The target is a bacterial glutaredoxin family protein: MPEVTVYTTSTCPWCSKLKSFLKEEGISFTEVNVGEDPEAARRMVKLTGQRSVPVTTIDEQIIIGYDPDGIRAALADVEAGES

The starting antibody Fv, numbered sequentially along its heavy (H:) and light (L:) chains: VH: QVQLPESGPRLVKPSETLSLTCSVSGESISGNILYWTWIRQHPGKGLEWIGNIENFGGTEYSPSLKTRLTISIDTSKNQFYLRLNSATAADTAVYYCARYYLLRISKYHSHLALEVWGQGTTVTVSS VL: DIVMTQSPLSLPVTPGEPASISCRSSQSLVFLRRRNLLDWYLQKPGQSPQLLIYLASKRLSGVPDRFSGSGSGTYFTLKISRVEAEDVGVYYCMQGLGPPYTFGQGTKVEIK

Structure prediction before any mutation:
Amino acid sequence: MPEVTVYTTSTCPWCSKLKSFLKEEGISFTEVNVGEDPEAARRMVKLTGQRSVPVTTIDEQIIIGYDPDGIRAALADVEAGES
Amino acid sequence: QVQLPESGPRLVKPSETLSLTCSVSGESISGNILYWTWIRQHPGKGLEWIGNIENFGGTEYSPSLKTRLTISIDTSKNQFYLRLNSATAADTAVYYCARYYLLRISKYHSHLALEVWGQGTTVTVSS
Amino acid sequence: DIVMTQSPLSLPVTPGEPASISCRSSQSLVFLRRRNLLDWYLQKPGQSPQLLIYLASKRLSGVPDRFSGSGSGTYFTLKISRVEAEDVGVYYCMQGLGPPYTFGQGTKVEIK
Repeated sequence: MPEVTVYTTSTCPWCSKLKSFLKEEGISFTEVNVGEDPEAARRMVKLTGQRSVPVTTIDEQIIIGYDPDGIRAALADVEAGES
Repeated sequence: QVQLPESGPRLVKPSETLSLTCSVSGESISGNILYWTWIRQHPGKGLEWIGNIENFGGTEYSPSLKTRLTISIDTSKNQFYLRLNSATAADTAVYYCARYYLLRISKYHSHLALEVWGQGTTVTVSS
Repeated sequence: DIVMTQSPLSLPVTPGEPASISCRSSQSLVFLRRRNLLDWYLQKPGQSPQLLIYLASKRLSGVPDRFSGSGSGTYFTLKISRVEAEDVGVYYCMQGLGPPYTFGQGTKVEIK
């Protein structure tokens, strides 16, 4: 089962679009608000090389920005790798 | 090609401030990338991370140095700086500046690593 | 602080023979389930450190395939399948999980 995390801020319109996409697709996720969690913000920058949200992680894969096709591809890849 | 020459005084007296400059060439320090880093190498003790600065001013400092340490950036000069107050003999080292670079493994896998290093400059703290 | 311990600290090798360096961390370096935030550097004589391996096992572009990294969690290994003269220098592992970002003590590889 993939572990999906979405890094967001409270005032991010693209984050709202991304969360709506994930809910419509039936994808469970944990939300991390980097505006409220400085350690999470630093980790996100270390993962992505940039400060912008949203960022979605699916296990070890990192999808920057609003990228529904990237998220679908990453989920398919994780499912192919599971036994 | 990115280059990161370090500069500053080679001899610092105890209790004085150690100040170094990293001059970035071959790319803009104000780009979307990333952390700019100071690392030092003590004789016989190996490498020690000192701290990072983001190009928009956020910093991470080594806890053991934090009370004496300031790292700053001047995007108009394409430089970043190390300032270590109250120098002691334990601060004698070769000082490197370095850049974290985003290494792409695949479209959705990446990692920041210290890919570009300066040539190093030796600083001796001695009376 | 996460302590990084390398073994051996000195490694004399015969050219053409394999070499193996271990790195142990005082805490697991795993982030996002399977990412091991462990990088390997080589400092050749008179030079600055250079990145060889990242995420425990990924070779930087241009690094010869005789270098391989492996390991997970708290124990990591760098192997050189056939040591060449240009491989001499000091090898460092570094953890990237959290500040202070720490290095191992270094392993000096030299031709005997």

All structures and binding outcomes here are predicted, not measured.

## Trial 1

H:Leu102 to Ser (CDR-H3) is paired with L:Leu32 to Lys (CDR-L1). Judged against the running best, still the starting design, the variant's predicted hold is looser. Both substitutions make a hydrophobic position polar, but neither design docks reliably, so contacts offer no explanation.

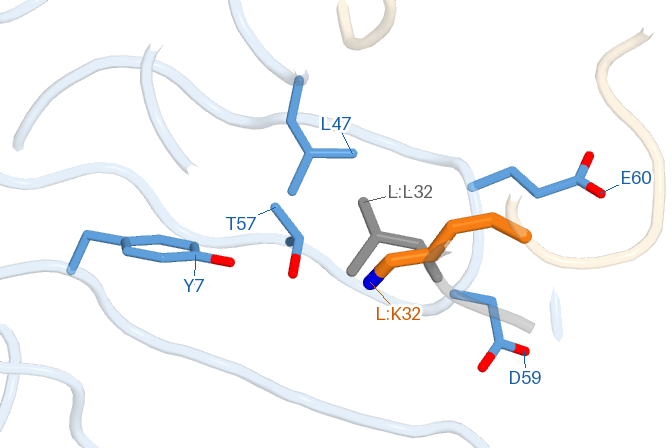
L:Leu32 to Lys near target Leu47, Thr57 and Asp59, with the old side chain gray, the new one orange and target residues blue. Dashes in these pictures mark polar contacts in a single prediction; a bond that most other predictions lack is treated as absent in the text.

## Trial 2

With L:Arg34 to Gly in CDR-L1, the modelled binder holds the target less firmly. Glycine removes a positive charge and adds flexibility, but with placement still uncertain the cause is unclear.

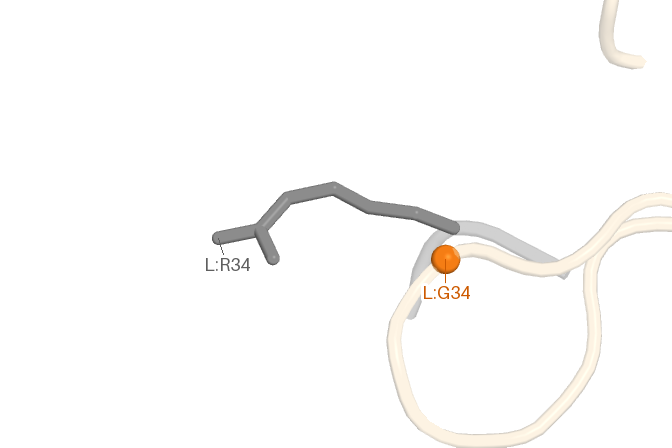
L:Arg34 to Gly, with the old binder laid onto the new pose and no target residue near enough to draw.

## Trial 3

H:Tyr108 to Thr and H:Leu112 to Gln (CDR-H3) join L:Arg35 to Lys (CDR-L1). Basically, the set pushes predicted binding downward. Again there is no dependable interface to interpret, and the starting design stays.

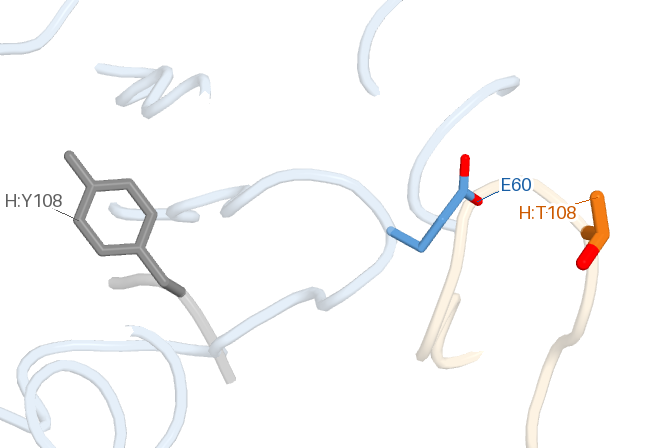
H:Tyr108 to Thr near target Glu60, with the old binder laid onto the new pose.

## Trial 4

In silico, H:Tyr108 to Arg in CDR-H3 should raise affinity for the target. A well-defined complex appears. The arginine forms a salt bridge with target Asp77, hydrogen-bonds to Gln61, lies against Ile63 and Ala74, and pairs backbone to backbone with Ile62. Its length and charge plausibly anchor the loop across this strand and helix. This becomes the running best.

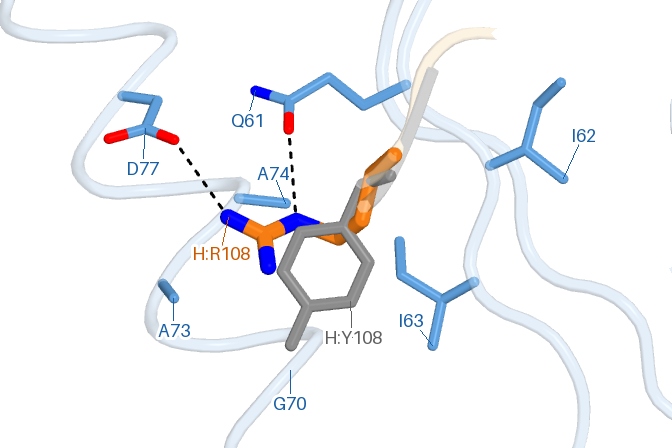
H:Tyr108 to Arg among target Gln61, Ile62, Ile63, Ala74 and Asp77.

## Trial 5

H:Ile33 to Ser (CDR-H1), L:Leu32 to Ile (CDR-L1) and L:Pro99 to Leu (CDR-L3) come together. Against the running best, the computed hold is looser, and the placement turns uncertain. H:Ile33 had rested on target Gly49 and L:Leu32 on Leu47 and Thr57, while L:Pro99 had no lasting contact. Disturbing either nonpolar fit could be responsible.

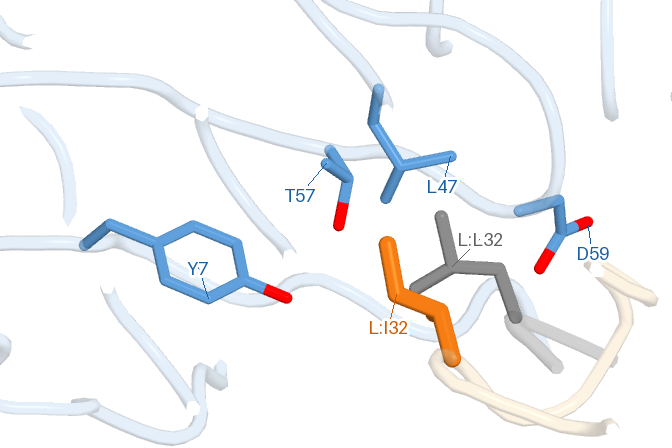
L:Leu32 to Ile beside target Tyr7, Leu47, Thr57 and Asp59.

## Trial 6

With H:Tyr100 to Trp (CDR-H3), L:Arg35 to Met (CDR-L1) and L:Gly98 to His (CDR-L3), the binder is predicted to hold the target more firmly. The methionine gives up a hydrogen bond to target Glu60's backbone, stays against that residue and adds hydrophobic contact with Leu47. The histidine gains a hydrogen bond to Glu39, while the tryptophan, like the tyrosine, only grazes Lys46.

Elsewhere, H:Glu60 loses its salt bridge to target Lys46 and L:Leu97 its backbone hydrogen bond to Arg43. The new contacts may outweigh these losses, and all three substitutions carry forward.

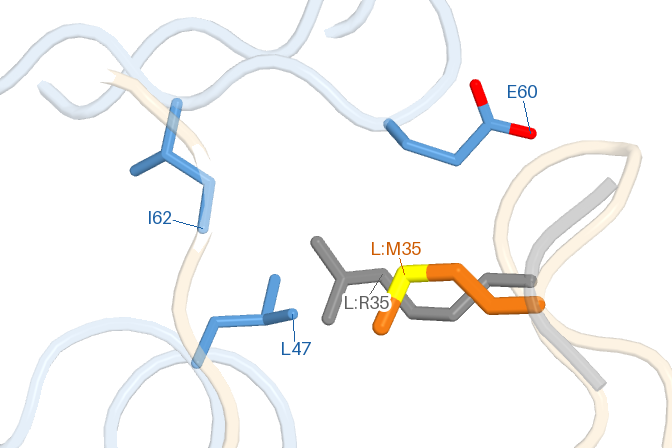
L:Arg35 to Met beside target Leu47, Glu60 and Ile62.

## Trial 7

L:Leu32 to Val and L:Arg33 to Lys (CDR-L1) accompany L:Tyr101 to Gln (CDR-L3). Together they push predicted binding sharply downward, leaving no reliable complex. The leucine had covered target Leu47 and Thr57, the arginine had engaged Asp59 and Met1, and the tyrosine had brushed Lys46. Blame cannot be assigned, though both β-branched replacements for L:Leu32 have now appeared in weaker variants.

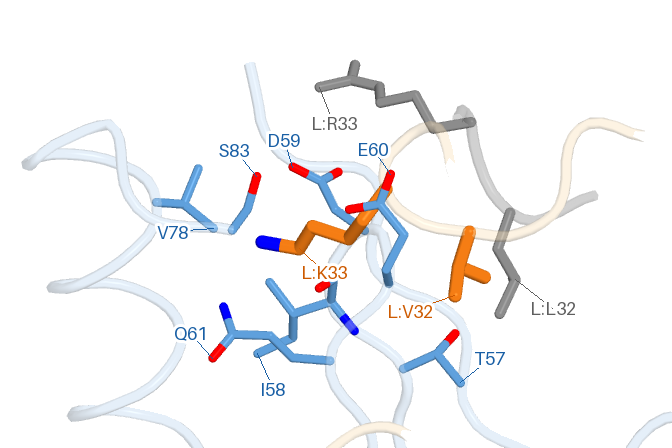
L:Arg33 to Lys and L:Leu32 to Val near target Thr57, Asp59 and Glu60, with the variant laid onto the earlier pose.

## Trial 8

In silico, H:Trp100 to Tyr, H:Leu102 to Ile and H:Leu112 to Phe, all in CDR-H3, should greatly lower affinity. The docking becomes doubtful. H:Leu102 had contacted target Thr48, and H:Leu112 had lain against Lys46, with their backbones hydrogen-bonded. Reshaping either leucine may spoil the fit at this helix end, whereas H:Trp100 had made only slight contact.

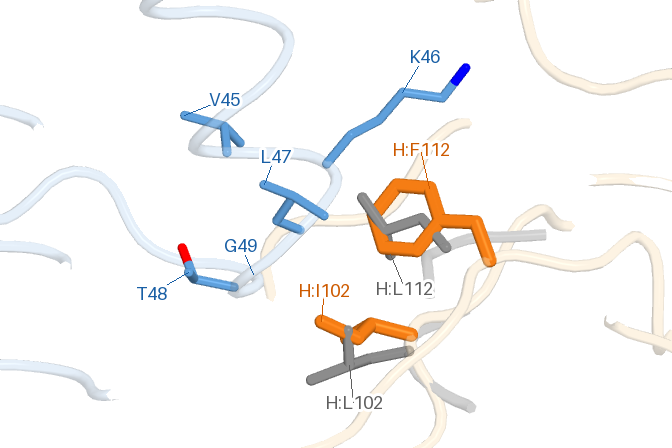
H:Leu102 to Ile and H:Leu112 to Phe beside target Val45 through Gly49.

## Trial 9

H:Gly58 to Ser (CDR-H2) is paired with L:Leu97 to Phe (CDR-L3). Judged against the running best, the predicted hold is firmer. The leucine had hardly reached target Arg43, but the phenylalanine rests on it and restores the backbone hydrogen bond. An aromatic face suits arginine's flat side chain, which may explain the gain. The serine newly skims target Arg51, and H:His111 gains contact with Lys46. Both substitutions are kept.

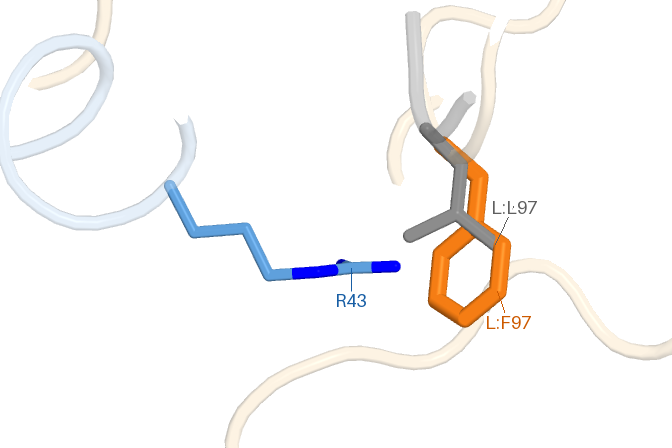
L:Leu97 to Phe beside target Arg43.

## Trial 10

With H:Leu112 to Phe alone, the modelled binder holds the target far less firmly. The leucine had fitted against target Val45 and Lys46 and shared a backbone hydrogen bond with Lys46. With phenylalanine no convincing placement remains, suggesting that the ring is too bulky here. This substitution could by itself account for trial 8.

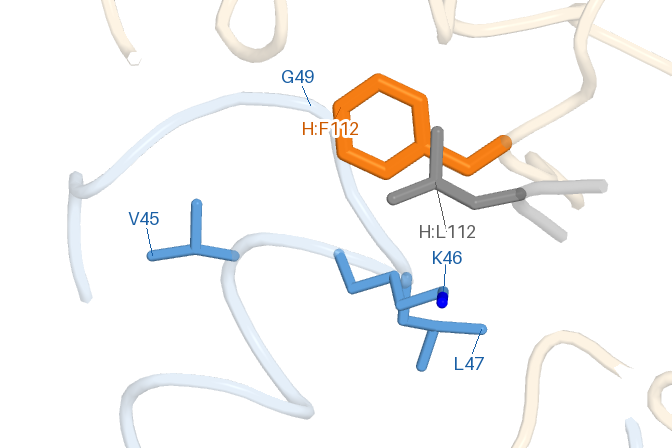
H:Leu112 to Phe beside target Val45, Lys46, Leu47 and Gly49.

## Trial 11

H:Arg108 to Tyr (CDR-H3), L:Arg34 to Tyr (CDR-L1) and L:Phe97 to Ser (CDR-L3) are combined. Basically, they push computed binding steeply downward, and the complex is no longer well defined. The charge that met target Asp77 and the ring that covered Arg43 disappear together, along with a positive charge near Asp59 and Glu60. The losses may compound.

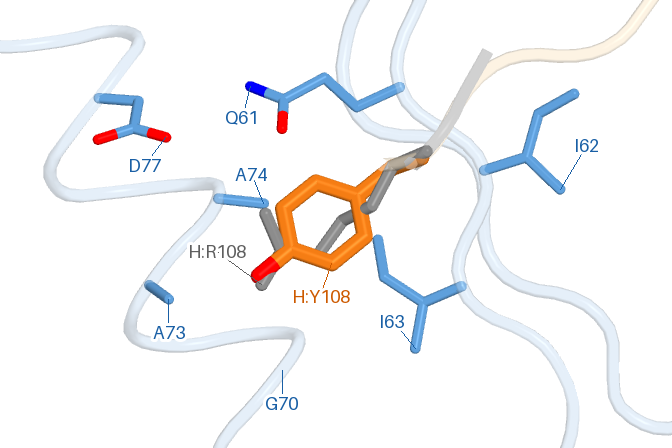
H:Arg108 to Tyr among target Gln61, Ile62, Ala73, Ala74 and Asp77.

## Trial 12

In silico, H:Glu54 to Phe in CDR-H2 should greatly lower affinity. The glutamate had formed a salt bridge with Arg51 in a target loop, and the variant has no trustworthy docking. Lost charge pairing, added bulk or both are likely causes, so an aromatic ring does not suit every target arginine.

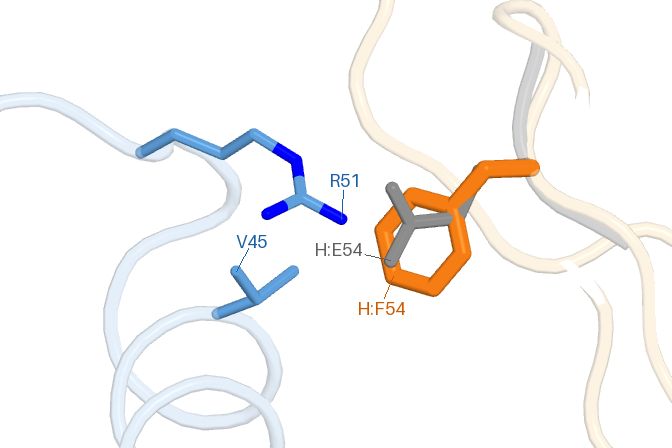
H:Glu54 to Phe near target Val45 and Arg51, with the variant laid onto the earlier pose.

## Trial 13

Judged against the running best, the L:Arg33 to Lys variant has a firmer predicted hold. Lysine preserves the salt bridge to target Asp59 and the hydrogen bond to Met1's backbone, while its side chain settles against Asp59 instead of Pro2. Neighbouring L:Arg34 gains a backbone hydrogen bond to target Glu60. The slimmer cation may seat CDR-L1 better on these acidic residues, which suggests that trial 7 suffered from its other substitutions. The lysine is kept.

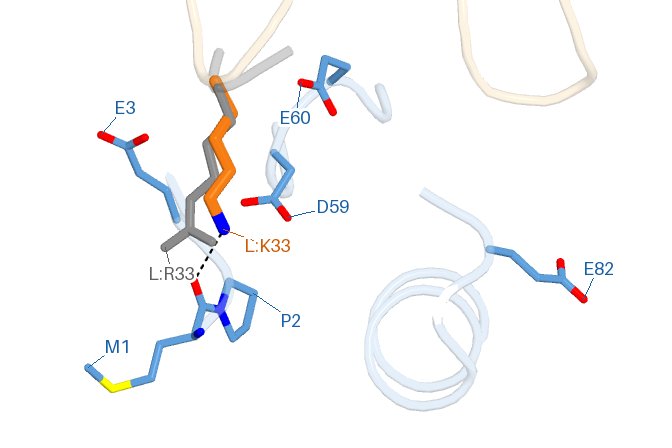
L:Arg33 to Lys among target Met1, Pro2, Asp59 and Glu60.

## Trial 14

With H:Leu102 to Ile (CDR-H3), L:Lys33 to His (CDR-L1) and L:Phe97 to Tyr (CDR-L3), the binder is expected to hold the target far less firmly. Its placement becomes unreliable. Histidine, shorter and mostly neutral, probably cannot replace lysine's salt bridge to target Asp59. The other substitutions alter side chains that sat on Thr48 and Arg43, so the cause remains open.

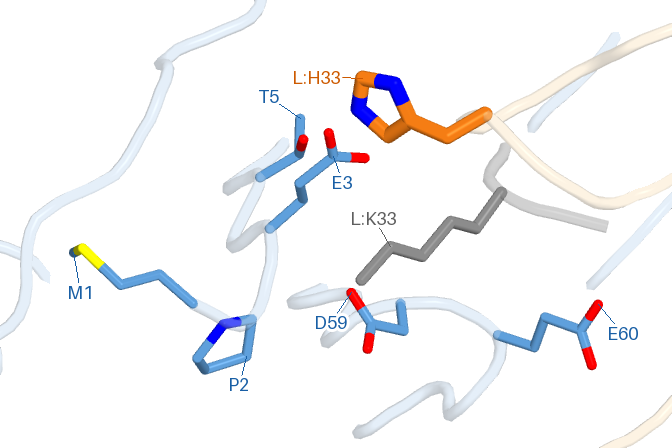
L:Lys33 to His among target Met1, Glu3, Asp59 and Glu60.

## Trial 15

H:Glu60 to Asp (CDR-H2), H:His111 to Trp (CDR-H3) and L:Pro99 to Leu (CDR-L3) together push predicted binding upward. Aspartate keeps the salt bridge that glutamate was making with target Arg42, though no longer its close packing. Tryptophan lies on Lys46 and Leu47 as histidine did, and leucine takes over proline's contact with Arg42.

Elsewhere, H:Leu102 gains contact with target Gly49, while H:His109 leaves Gln61 and L:Arg34 loses its backbone hydrogen bond to Glu60. With partners so little changed, broader nonpolar coverage is only a tentative explanation. All three carry forward.

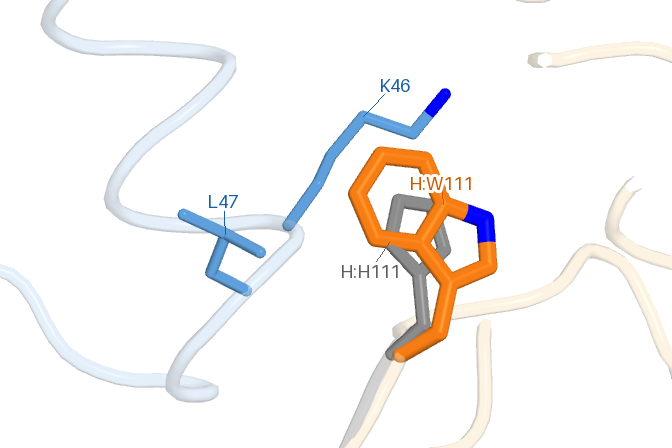
H:His111 to Trp beside target Lys46 and Leu47.

## Trial 16

In silico, H:Arg108 to Tyr alone should lower affinity. This time the complex persists, with tyrosine still against target Gln61 and backbone-paired with Ile62. Gone are the Asp77 salt bridge, the Gln61 hydrogen bond and the contacts with Ala73 and Ala74. Arginine's advantage therefore seems to lie in its reach and charge.

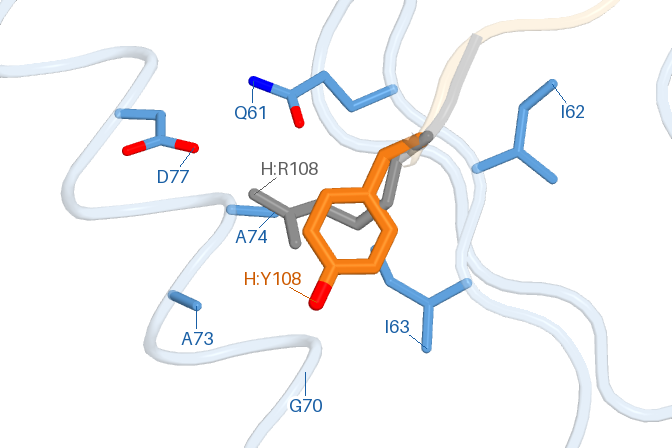
H:Arg108 to Tyr among target Gln61, Ile62, Ala73, Ala74 and Asp77.

## Trial 17

H:Leu34 to Tyr (CDR-H1) joins H:Tyr101 to Thr and H:His109 to Val (CDR-H3). Against the running best, the modelled hold is firmer. Valine keeps histidine's contact with target Glu60 and adds Gln61, perhaps because a β-branched residue suits a loop running alongside a strand. The other two positions have no persistent target contact before or after, so any contribution from them is unexplained. All three are kept.

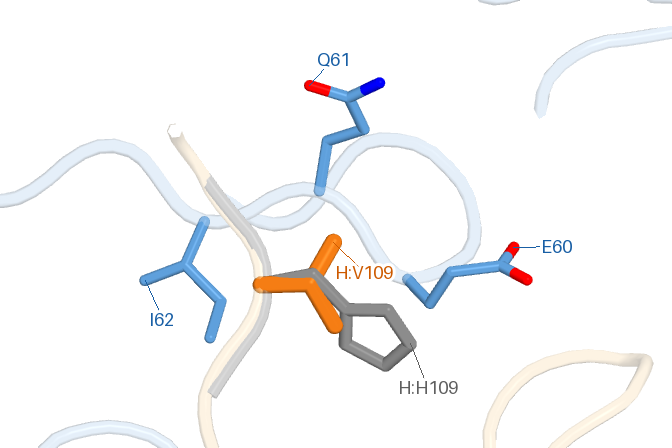
H:His109 to Val beside target Glu60, Gln61 and Ile62.

## The overall best

The trial 17 design is the best overall, with a confidently modelled interface and far better predicted binding than the start: VH: QVQLPESGPRLVKPSETLSLTCSVSGESISGNIYYWTWIRQHPGKGLEWIGNIENFGSTDYSPSLKTRLTISIDTSKNQFYLRLNSATAADTAVYYCARWTLLRISKRVSWLALEVWGQGTTVTVSS VL: DIVMTQSPLSLPVTPGEPASISCRSSQSLVFLKRMNLLDWYLQKPGQSPQLLIYLASKRLSGVPDRFSGSGSGTYFTLKISRVEAEDVGVYYCMQGFHLPYTFGQGTKVEIK

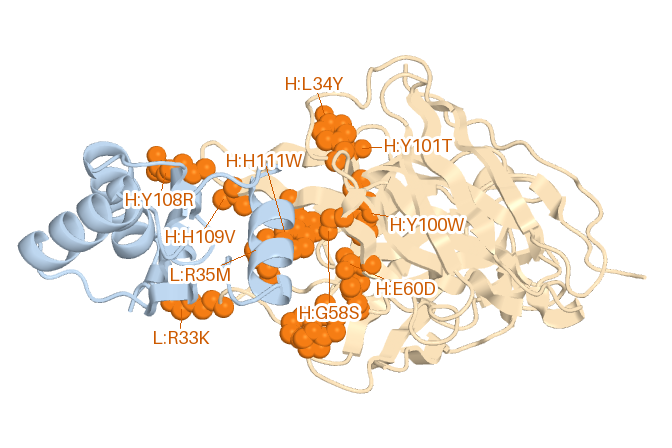
The whole final complex, with the target pale blue, the binder pale orange and side chains that differ from the start as orange spheres.

## What this target wants

The predictions favor a nonpolar centre bordered by complementary charges. The helical stretch from target Val45 to Thr48 takes hydrophobic side chains at H:Leu102, H:Trp111, H:Leu112, L:Phe31, L:Leu32 and L:Met35. Its backbone hydrogen-bonds with H:Ser110 and H:Leu112. Earlier in that helix, target Arg43 is met by aromatic L:Phe97, and Glu39 by a hydrogen bond from L:His98.

The target's acidic regions favor long cations. H:Arg108 reaches Asp77 while pairing with the Ile62 backbone, and L:Lys33 and L:Arg34 engage the cluster of Asp59, Glu60 and Glu82. Target Arg51 and Arg42 are answered by acids, H:Glu54 and H:Asp60 respectively.

Single substitutions give the clearest guidance: the predictions favor arginine over tyrosine at H:108 and lysine over arginine at L:33, and strongly disfavor phenylalanine at H:54 or H:112. β-branched residues at L:32 and H:102 also merit caution, although they appear only alongside other substitutions.